# Designing a nanobody against a CheW-like domain

How does a nanobody cover a surface where nonpolar side chains, exposed backbone and charged groups lie side by side? Burying nonpolar atoms is generally favorable, but a polar group stripped of water needs a new partner. That was the problem posed by our target, a CheW-like domain-containing protein from Hungatella.

The target sequence, possibly a single domain of that protein: MEQETLDRESLYLNYEGQWELMALEQVEVILPCPDMIEVPGAPEKIVGMIYHAGGLIPVFRPEKGMKTVPKKAPACVVLIRKEDGSLYGMAADEVTGGDAIDTVYE

The starting nanobody: QWQLVESGGGLVQAGGSLRLSCTASGFRLSDNFVAWYRQTAGNEREWVAFIVGPDIADYAKSVKGRFTISRDNAKNTVYLQMNSLKPEDTAVYYCATYILDPSENRLQRYWGQGTPVTVSS

In silico complex, binder last:
């Protein structure tokens, strides 16, 4: 019972070989090939910003032990809505959900 | 004329607290990306904290749990509340804001003049 609910309520994001789990209900939209705006001198965790729905939205990468990893544009940005209504993005090269996992086993 | 003005620095004993302010004049900070940096002599400025939008914030590991960034748009000001200060926190603190230049598809970074903080042991 709980496993079926969890599988349908979760997304797995991969960026630069790092996986992150997100609750599907927090996901506002997934934007493929976004036009990324540079943020000079920003902390390493910030990939860039995107302009969406009249506002600038920060895009982050997973908080992992990043050493000397070359920068690359993400394949997509997953927009997450926080409880206070604000938006932020997570960079991803691959997004997998519970339905996709079931499909793979077919 | 556009300016960022930091204030609130000073001399404080270890364990103490200070609240830094970064106020813009000539333009609105609104929901801009605003960051605090600090610099010790002979070193590059190091990132301390940022805020973007109403309350999306994060911190350098060395200050997480002790420093809090916030904004008050009515006062056109971003704050850095610094608690449990250590001598290692001694530095000149700078705020920076980032403004979109649509012609270049990149943000431009604008610095304040800095406010010195000294934490005595």
């Amino acid at each position: 019972m709980e496993q079926e609910t969890l599988d349908r309520e979760s997304l797995y994001l991969n960026y630069e070989g790092q996986w992150e789990l997100m609750a599907l209900e927090q996901v506002e939209v997934i934007l493929p090939c976004p036009d990324m705006i540079e943020v000079p001198g920003a902390p390493e965790k910030i990939v860039g910003m995107i302009y969406h729905a009249g506002g600038l939205i920060p895009v982050f990468r997973p908080e992992k032990g990043m050493k000397t990893v070359p920068k690359k544009a993400p394949a997509c940005v997953v927009l997450i809505r926080k409880e206070d209504g604000s938006l932020y993005g997570m960079a991803a090269d691959e997004v997998t959900g519970g339905d996709a996992i079931d499909t793979v086993y077919e | 004329q556009w300016q960022l003005v930091e204030s609130g620095g000073g001399l404080v004993q270890a364990g103490g607290s200070l609240r830094l302010s970064c106020t813009a004049s000539g333009f609105r900070l609104s929901d801009n990306f605003v960051a605090w940096y600090r610099q010790t002599a002979g070193n590059e400025r190091e990132w301390v904290a940022f805020i973007v939008g109403p309350d999306i914030a994060d911190y350098a590991k060395s200050v997480k749990g002790r420093f809090t960034i916030s904004r008050d748009n009515a006062k056109n000001t971003v704050y850095l509340q610094m608690n449990s200060l250590k001598p290692e926190d001694t530095a000149v603190y700078y705020c920076a804001t980032y403004i979109l230049d649509p012609s270049e598809n990149r943000l431009q970074r604008y610095w304040g003049q800095g406010t010195p903080v000294t934490v005595s042991s």

All structures and binding outcomes here were computed, and none was measured. Numbering runs sequentially along each chain, without an antibody scheme. A script chose the edits, making each variant from the best design so far, the incumbent. The starting nanobody could not be placed reliably on the target.

1. In the presence of F33T and D55E, predicted binding appeared diminished. The edits removed an aromatic ring from CDR1 and lengthened an acidic side chain in CDR2. Neither design had a dependable pose, so contacts could not explain the decline. The starting design stayed.

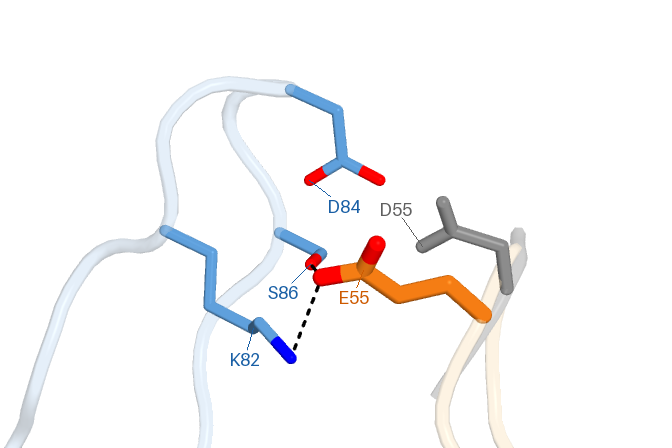
D55E is shown with the old side chain in gray, the new one in orange, and target Lys82, Asp84 and Ser86 in blue. Throughout, dashed lines are the polar contacts of just the one model drawn; the discussion ignores those that don't recur across predictions.

2. Introduced into this binder, D55I and Y98D were a predicted setback. CDR2 traded an acid for a branched hydrocarbon, while CDR3 traded an aromatic ring for an acid. The placement remained uncertain, leaving no structural explanation, and both edits were dropped.

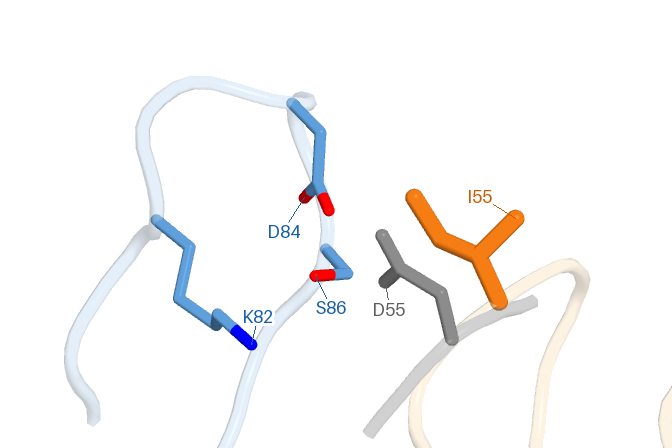
D55I is shown with target Lys82, Asp84 and Ser86.

3. The L100V, P102R and L107A variant looked like a better binder in the prediction, and became the incumbent. A credible pose emerged, with all three CDR3 residues in the interface. Val100 rested on target Ile37, Arg102 lay against target Tyr51, and Ala107 touched target Val39 while hydrogen bonding, backbone to backbone, with target Glu38. Perhaps smaller side chains let the loop approach closely enough to pair, though no single edit could take the credit.

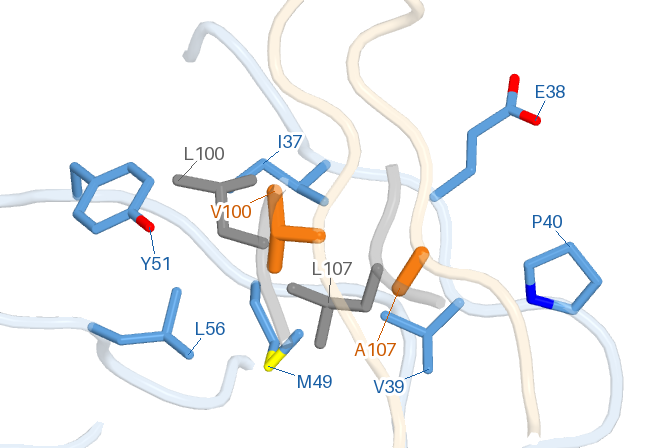
L107A and L100V are shown with target Ile37, Glu38, Val39 and Tyr51.

4. I'd call R102L with N105L neutral for predicted binding. In CDR3, position 102 shifted from target Tyr51 to Ile37. Leu105 gave up asparagine's hydrogen bonds to target Asp35 and Met36, but packed against Asp35 and Ile37 and kept the backbone bond to Glu38. Elsewhere, binder Val100 reached target Leu56, and binder Tyr98 lost its bond to target Gly41. New packing may have offset the lost bonds. The incumbent stayed.

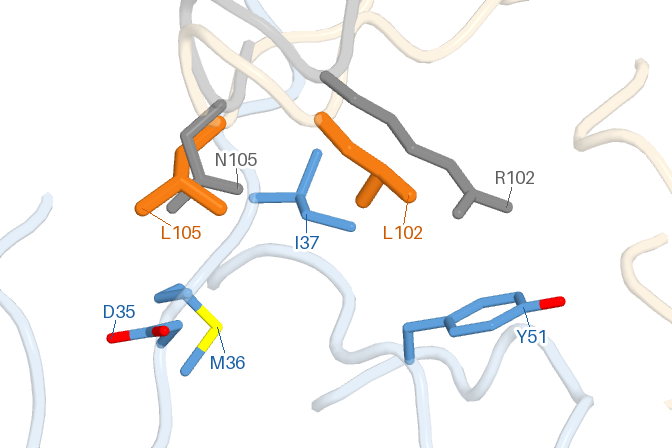
N105L and R102L are shown with target Asp35, Met36, Ile37 and Tyr51.

5. With Y98W, D101N and R109E in CDR3, modelled binding appeared diminished. Trp98 still covered target Val39 and Ala42, but exchanged tyrosine's hydrogen bonds to the Gly41 and Ala42 backbone for a bond to Pro40. Glu109 lost arginine's bond to target Gly41, and binder position 101 had no lasting contact either way. I suspect a poorer fit to this target loop, without knowing which edit caused it. None was kept.

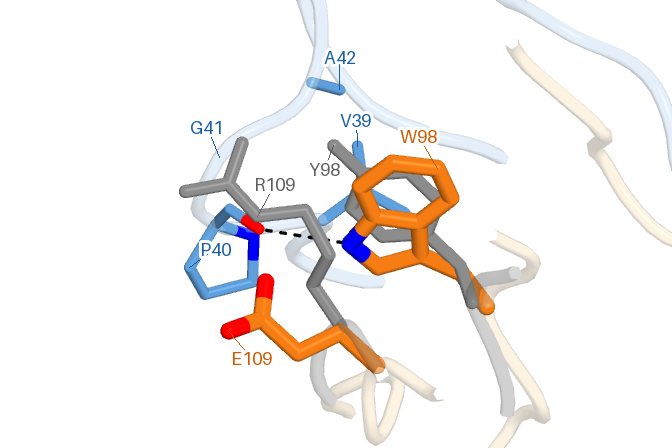
Y98W and R109E are shown with target Val39 through Ala42.

6. Introduced together, F33H, F50W and V52T were a large predicted setback, and were discarded. Binder Phe33 had covered target Ile46 and Met49; binder Phe50 had met target Pro43, Lys45, Ile46 and Phe60; and binder Val52 had touched target Pro58. Now the pose became unreliable. Added polarity or bulk in CDR1 and CDR2 probably suited this largely nonpolar patch badly.

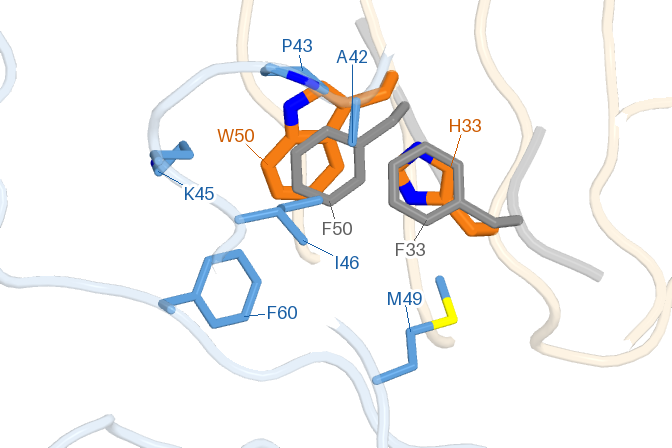
F50W and F33H are shown with target Pro43, Ile46, Met49 and Phe60.

7. The D58I and R106K variant looked neither better nor worse in the prediction. It gave up salt bridges from CDR2 Asp58 to target Lys45 and from CDR3 Arg106 to target Glu38. However, Ile58 removed a negative charge near target Glu63 and lay against target Pro43, Lys45 and Ile46, while nearby binder aromatics rearranged their contacts. Gains and losses plausibly cancelled, and the incumbent stayed.

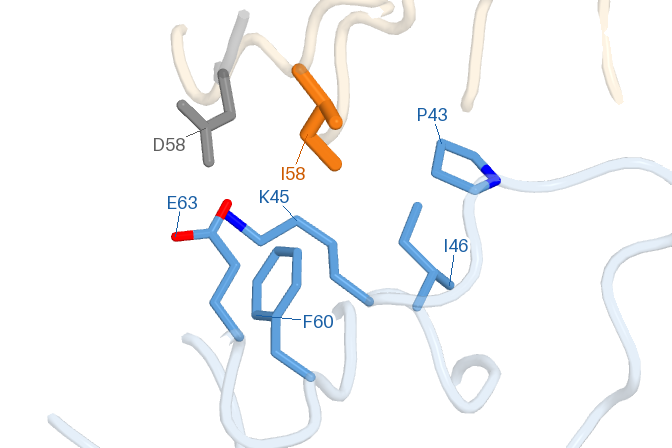
D58I is shown with target Pro43, Lys45, Ile46 and Glu63.

8. I'd call I56F with N105L a winner for predicted binding, and both were carried forward. In CDR2, Phe56 kept isoleucine's contacts with target Pro58, Phe60, Ser86 and Leu87, and extended to Lys82 and Tyr88. Binder Leu105 again exchanged side-chain hydrogen bonds for packing. Since N105L had appeared in a neutral variant, the ring's broader coverage seemed the likelier cause, although it was not tested alone.

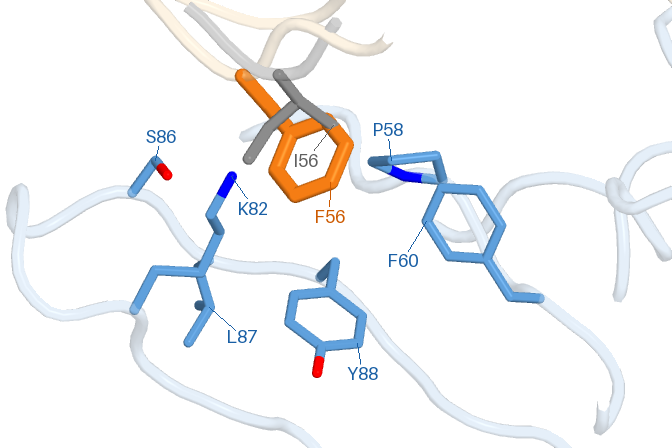
I56F is shown with target Pro58, Phe60, Lys82, Leu87 and Tyr88.

9. In the presence of F33M and Y98F, computed binding appeared enhanced, giving a new incumbent. Met33 kept target Met49 but lost Ile46 in this model. Phe98, lacking tyrosine's hydroxyl, gave up hydrogen bonds yet covered target Val39, Gly41 and Ala42, and binder Ala107 picked up contact with target Val39. Those hydrogen bonds were apparently dispensable, perhaps because they barely repaid the cost of taking the hydroxyl out of water.

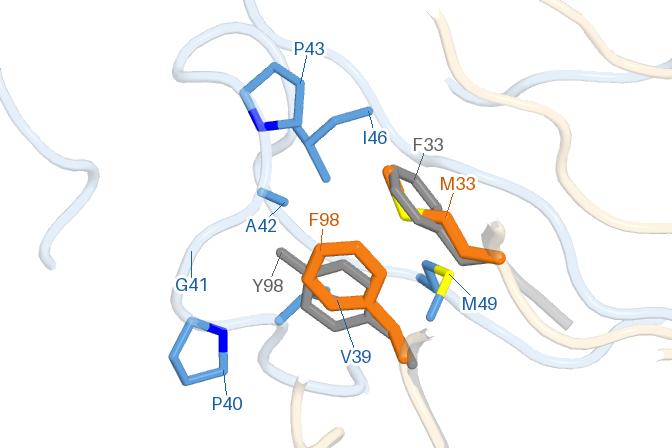
Y98F and F33M are shown with target Val39, Gly41, Ala42, Ile46 and Met49.

10. Introduced into this binder, L29S and R109E were a neutral change for predicted binding. Position 29 in CDR1 had no persistent target contact before or after. Glu109 only grazed target Pro40 and Gly41, losing arginine's hydrogen bond to the Gly41 backbone, which suggested that this bond contributed little. Neither edit was retained.

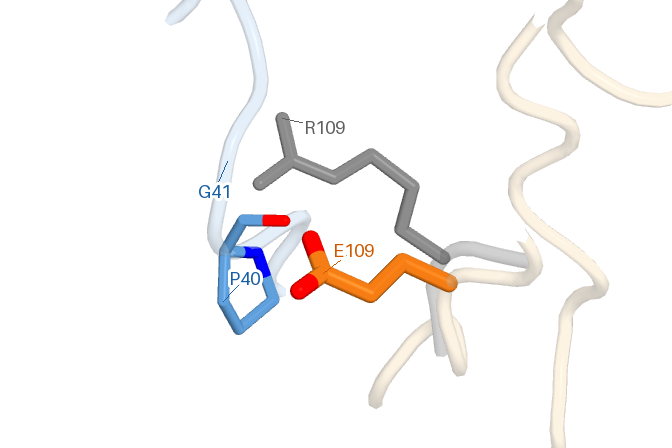
R109E is shown with target Pro40 and Gly41.

11. The S30D and R109E variant looked like a better binder in the prediction, and replaced the incumbent. Glu109 again merely brushed target Pro40 and Gly41, and Asp30 in CDR1, like the serine before it, made no lasting contact. The binder became more negative, but the contacts did not explain why this pair outperformed the previous one.

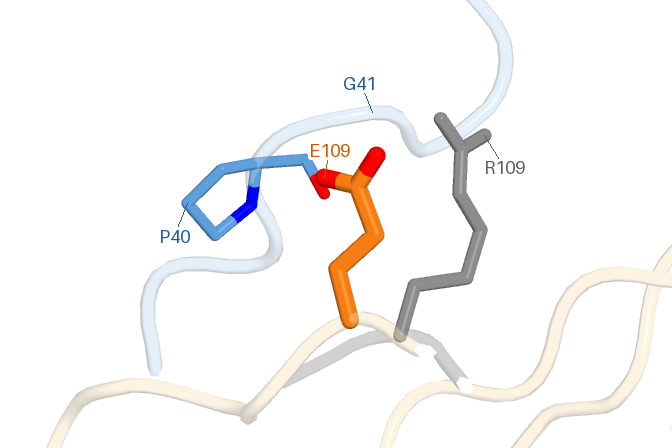
R109E is shown beside target Pro40 and Gly41.

12. I'd call V52L, F98N and V100Y together a heavy loser for predicted binding. Binder Val52 had nestled among target Met49, Leu56 and Pro58, binder Val100 against target Ile37 and Tyr51, and binder Phe98 over target Val39 and Gly41. With both valines enlarged and that ring replaced by an amide, no trustworthy pose remained. Crowding, lost packing or both may have been responsible. The incumbent stayed.

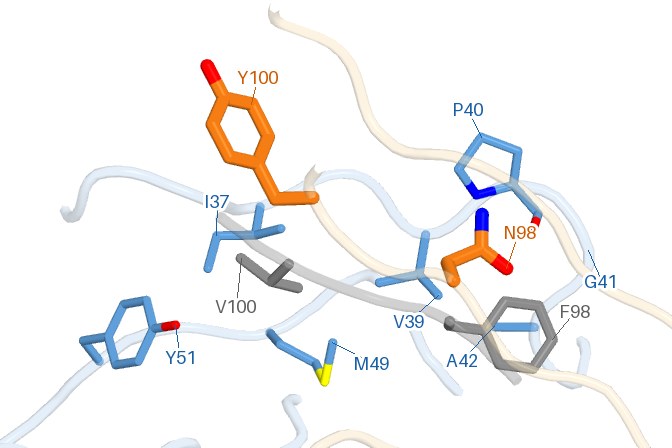
F98N and V100Y are laid onto the earlier design's pose, with target Ile37, Val39, Gly41 and Tyr51.

13. With V34N, R102L and E104R, modelled binding appeared essentially unaffected. Binder positions 34 and 104 never settled against the target. Leu102 kept target Tyr51 and added Ile37, but binder Met33, Val52 and Val100 lost contact with target Ile46, Met49 and Tyr51, respectively. Packing seemed merely redistributed, and the edits were dropped.

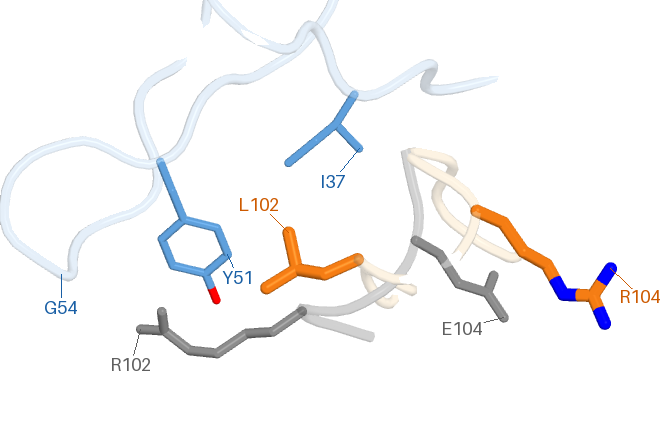
R102L and E104R are shown with target Ile37, Tyr51 and Gly54.

14. Introduced together, M33Y and R106I were a large predicted setback, and were rejected. The nanobody could no longer be placed with confidence. Binder Met33 had lain against target Ile46 and Met49, where a tyrosine hydroxyl might fit poorly. Binder Arg106 had formed a salt bridge with target Glu38, which isoleucine cannot do. Variant 7 had tolerated losing that bridge, so its loss alone seemed an incomplete explanation.

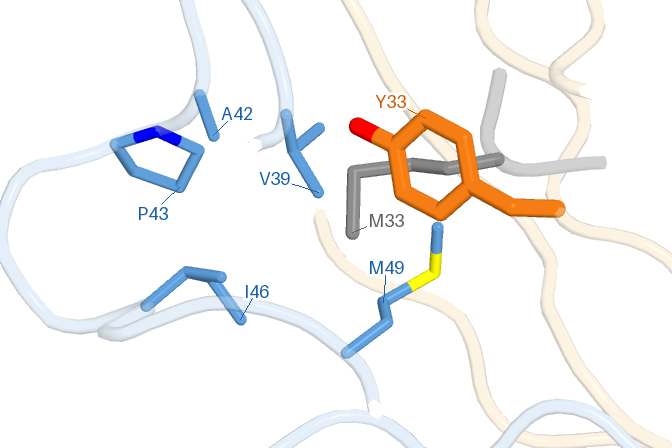
M33Y is shown with target Val39, Ala42, Ile46 and Met49.

15. The V52F and V100F variant looked like a far worse binder in the prediction, so the incumbent stayed. Phe52 kept target Pro58 but lost Met49 and Leu56, while Phe100 gained target Leu56. Binder Phe56 slipped off target Pro58 and Leu87, and binder Asp55 approached the like charge of target Asp84. The larger rings probably displaced their neighbors, outweighing a new hydrogen bond from binder Arg102 to target Tyr51.

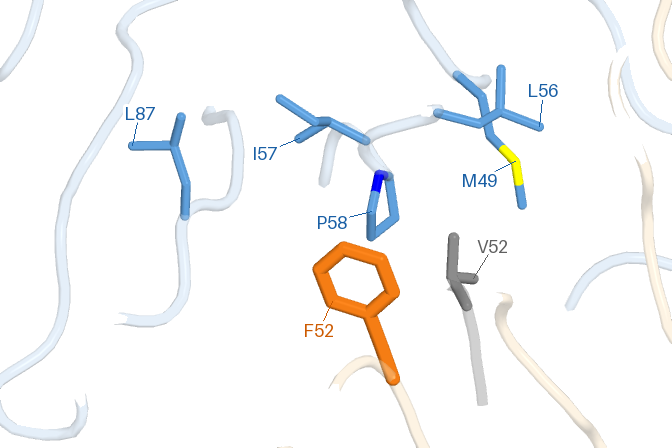
V52F is shown with target Met49, Leu56, Pro58 and Leu87.

16. I'd call D31G, F56M and F98D a loser for predicted binding, by a wide margin. Asp31 in CDR1 had only skimmed target Leu56. Met56 lost target Pro58 and Leu87, and binder Met33 and Val52 both left target Met49. Asp98 hydrogen bonded to the backbone of target Gly41 and Ala42, but that apparently could not compensate for lost packing and the likely cost of burying a charge. Nothing was carried forward.

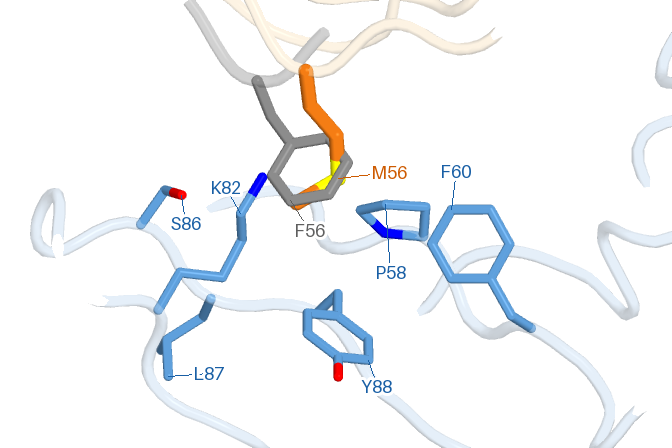
F56M is shown with target Pro58, Phe60, Leu87 and Tyr88.

17. In the presence of F98W and V100P, computed binding appeared diminished. Trp98 added contact with target Ala42 and a hydrogen bond to the target Pro40 backbone. Yet Pro100 lost target Tyr51, and binder Val52 and Ala107 lost target Met49 and Val39, respectively. Either the bulky indole or the rigid proline may have shifted CDR3. The incumbent stayed.

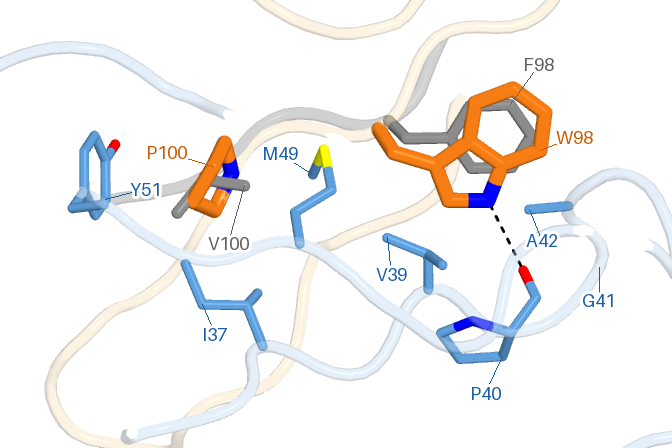
F98W and V100P are shown with target Ile37, Val39, Pro40 and Tyr51.

18. Introduced into this binder, V100L and E109K were a large predicted setback, and were discarded. Leu100 kept target Ile37 and Tyr51 and added Leu56, while Lys109 restored the hydrogen bond to target Gly41. Those added contacts did not explain the result. Both edits did, however, undo features of earlier improvements, returning leucine to binder position 100 and positive charge to 109.

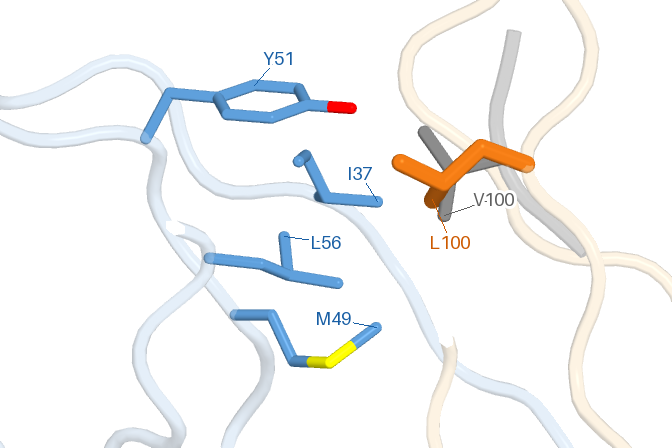
V100L is shown with target Ile37, Met49, Tyr51 and Leu56.

19. The N32V and F98W variant looked like a far worse binder in the prediction, and was not kept. Position 32 in CDR1 only brushed target Leu56 with either side chain. Trp98 again bonded to the target Pro40 backbone, while binder Val52 again lost target Met49. Every variant carrying Trp98 had fared worse, suggesting excess bulk, though it always came with other edits.

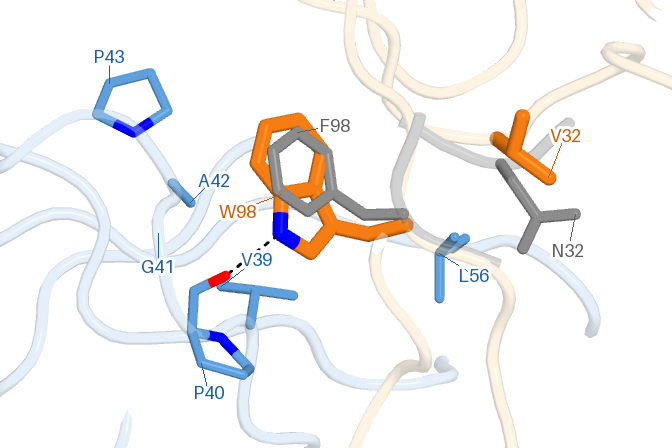
F98W and N32V are shown with target Val39, Pro40, Gly41, Ala42 and Leu56.

The best design overall was variant 11, carrying S30D, F33M, I56F, Y98F, L100V, P102R, N105L, L107A and R109E. It had a confidently modelled interface and was predicted to bind far better than the start.

Its sequence: QWQLVESGGGLVQAGGSLRLSCTASGFRLDDNMVAWYRQTAGNEREWVAFIVGPDFADYAKSVKGRFTISRDNAKNTVYLQMNSLKPEDTAVYYCATFIVDRSELRAQEYWGQGTPVTVSS

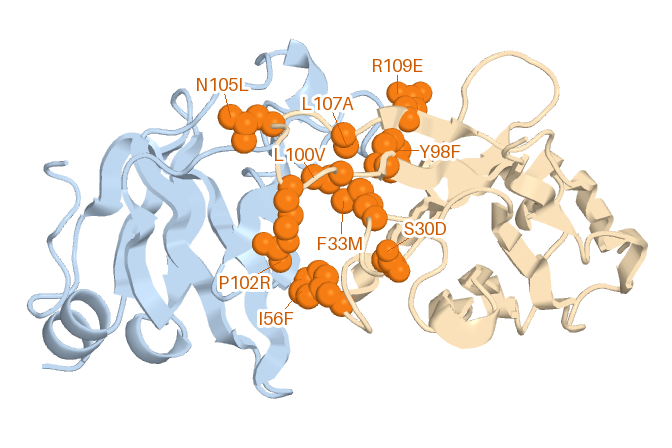
The final complex is shown with the target in pale blue, the binder in pale orange, and side chains that differ from the start as orange spheres.

So what did this target want? The predictions favored closely fitted nonpolar side chains. Binder Phe56 covered target Pro58, Phe60, Leu87 and Tyr88, binder Phe98 covered target Val39 and Gly41, and binder Met33, Trp47 and Phe50 shared the patch around target Pro43, Ile46 and Met49. Compact valines suited binder positions 52 and 100.

The favored design also paired the backbone of binder Leu105 and Ala107 with target Glu38, bonded framework Tyr37 to target Gly41, and laid binder Arg102 on target Tyr51. Binder Asp58 and Arg106 formed salt bridges with target Lys45 and Glu38, though packing seemed able to substitute for them.

With the caution that edits always came in groups, the predictions argued against enlarging binder positions 52 and 100, putting polar groups at 33, giving up the ring at 56, or placing tryptophan or a small polar residue at 98. They favored preserving the nonpolar fit over adding hydrogen bonds to the target loop around Gly41.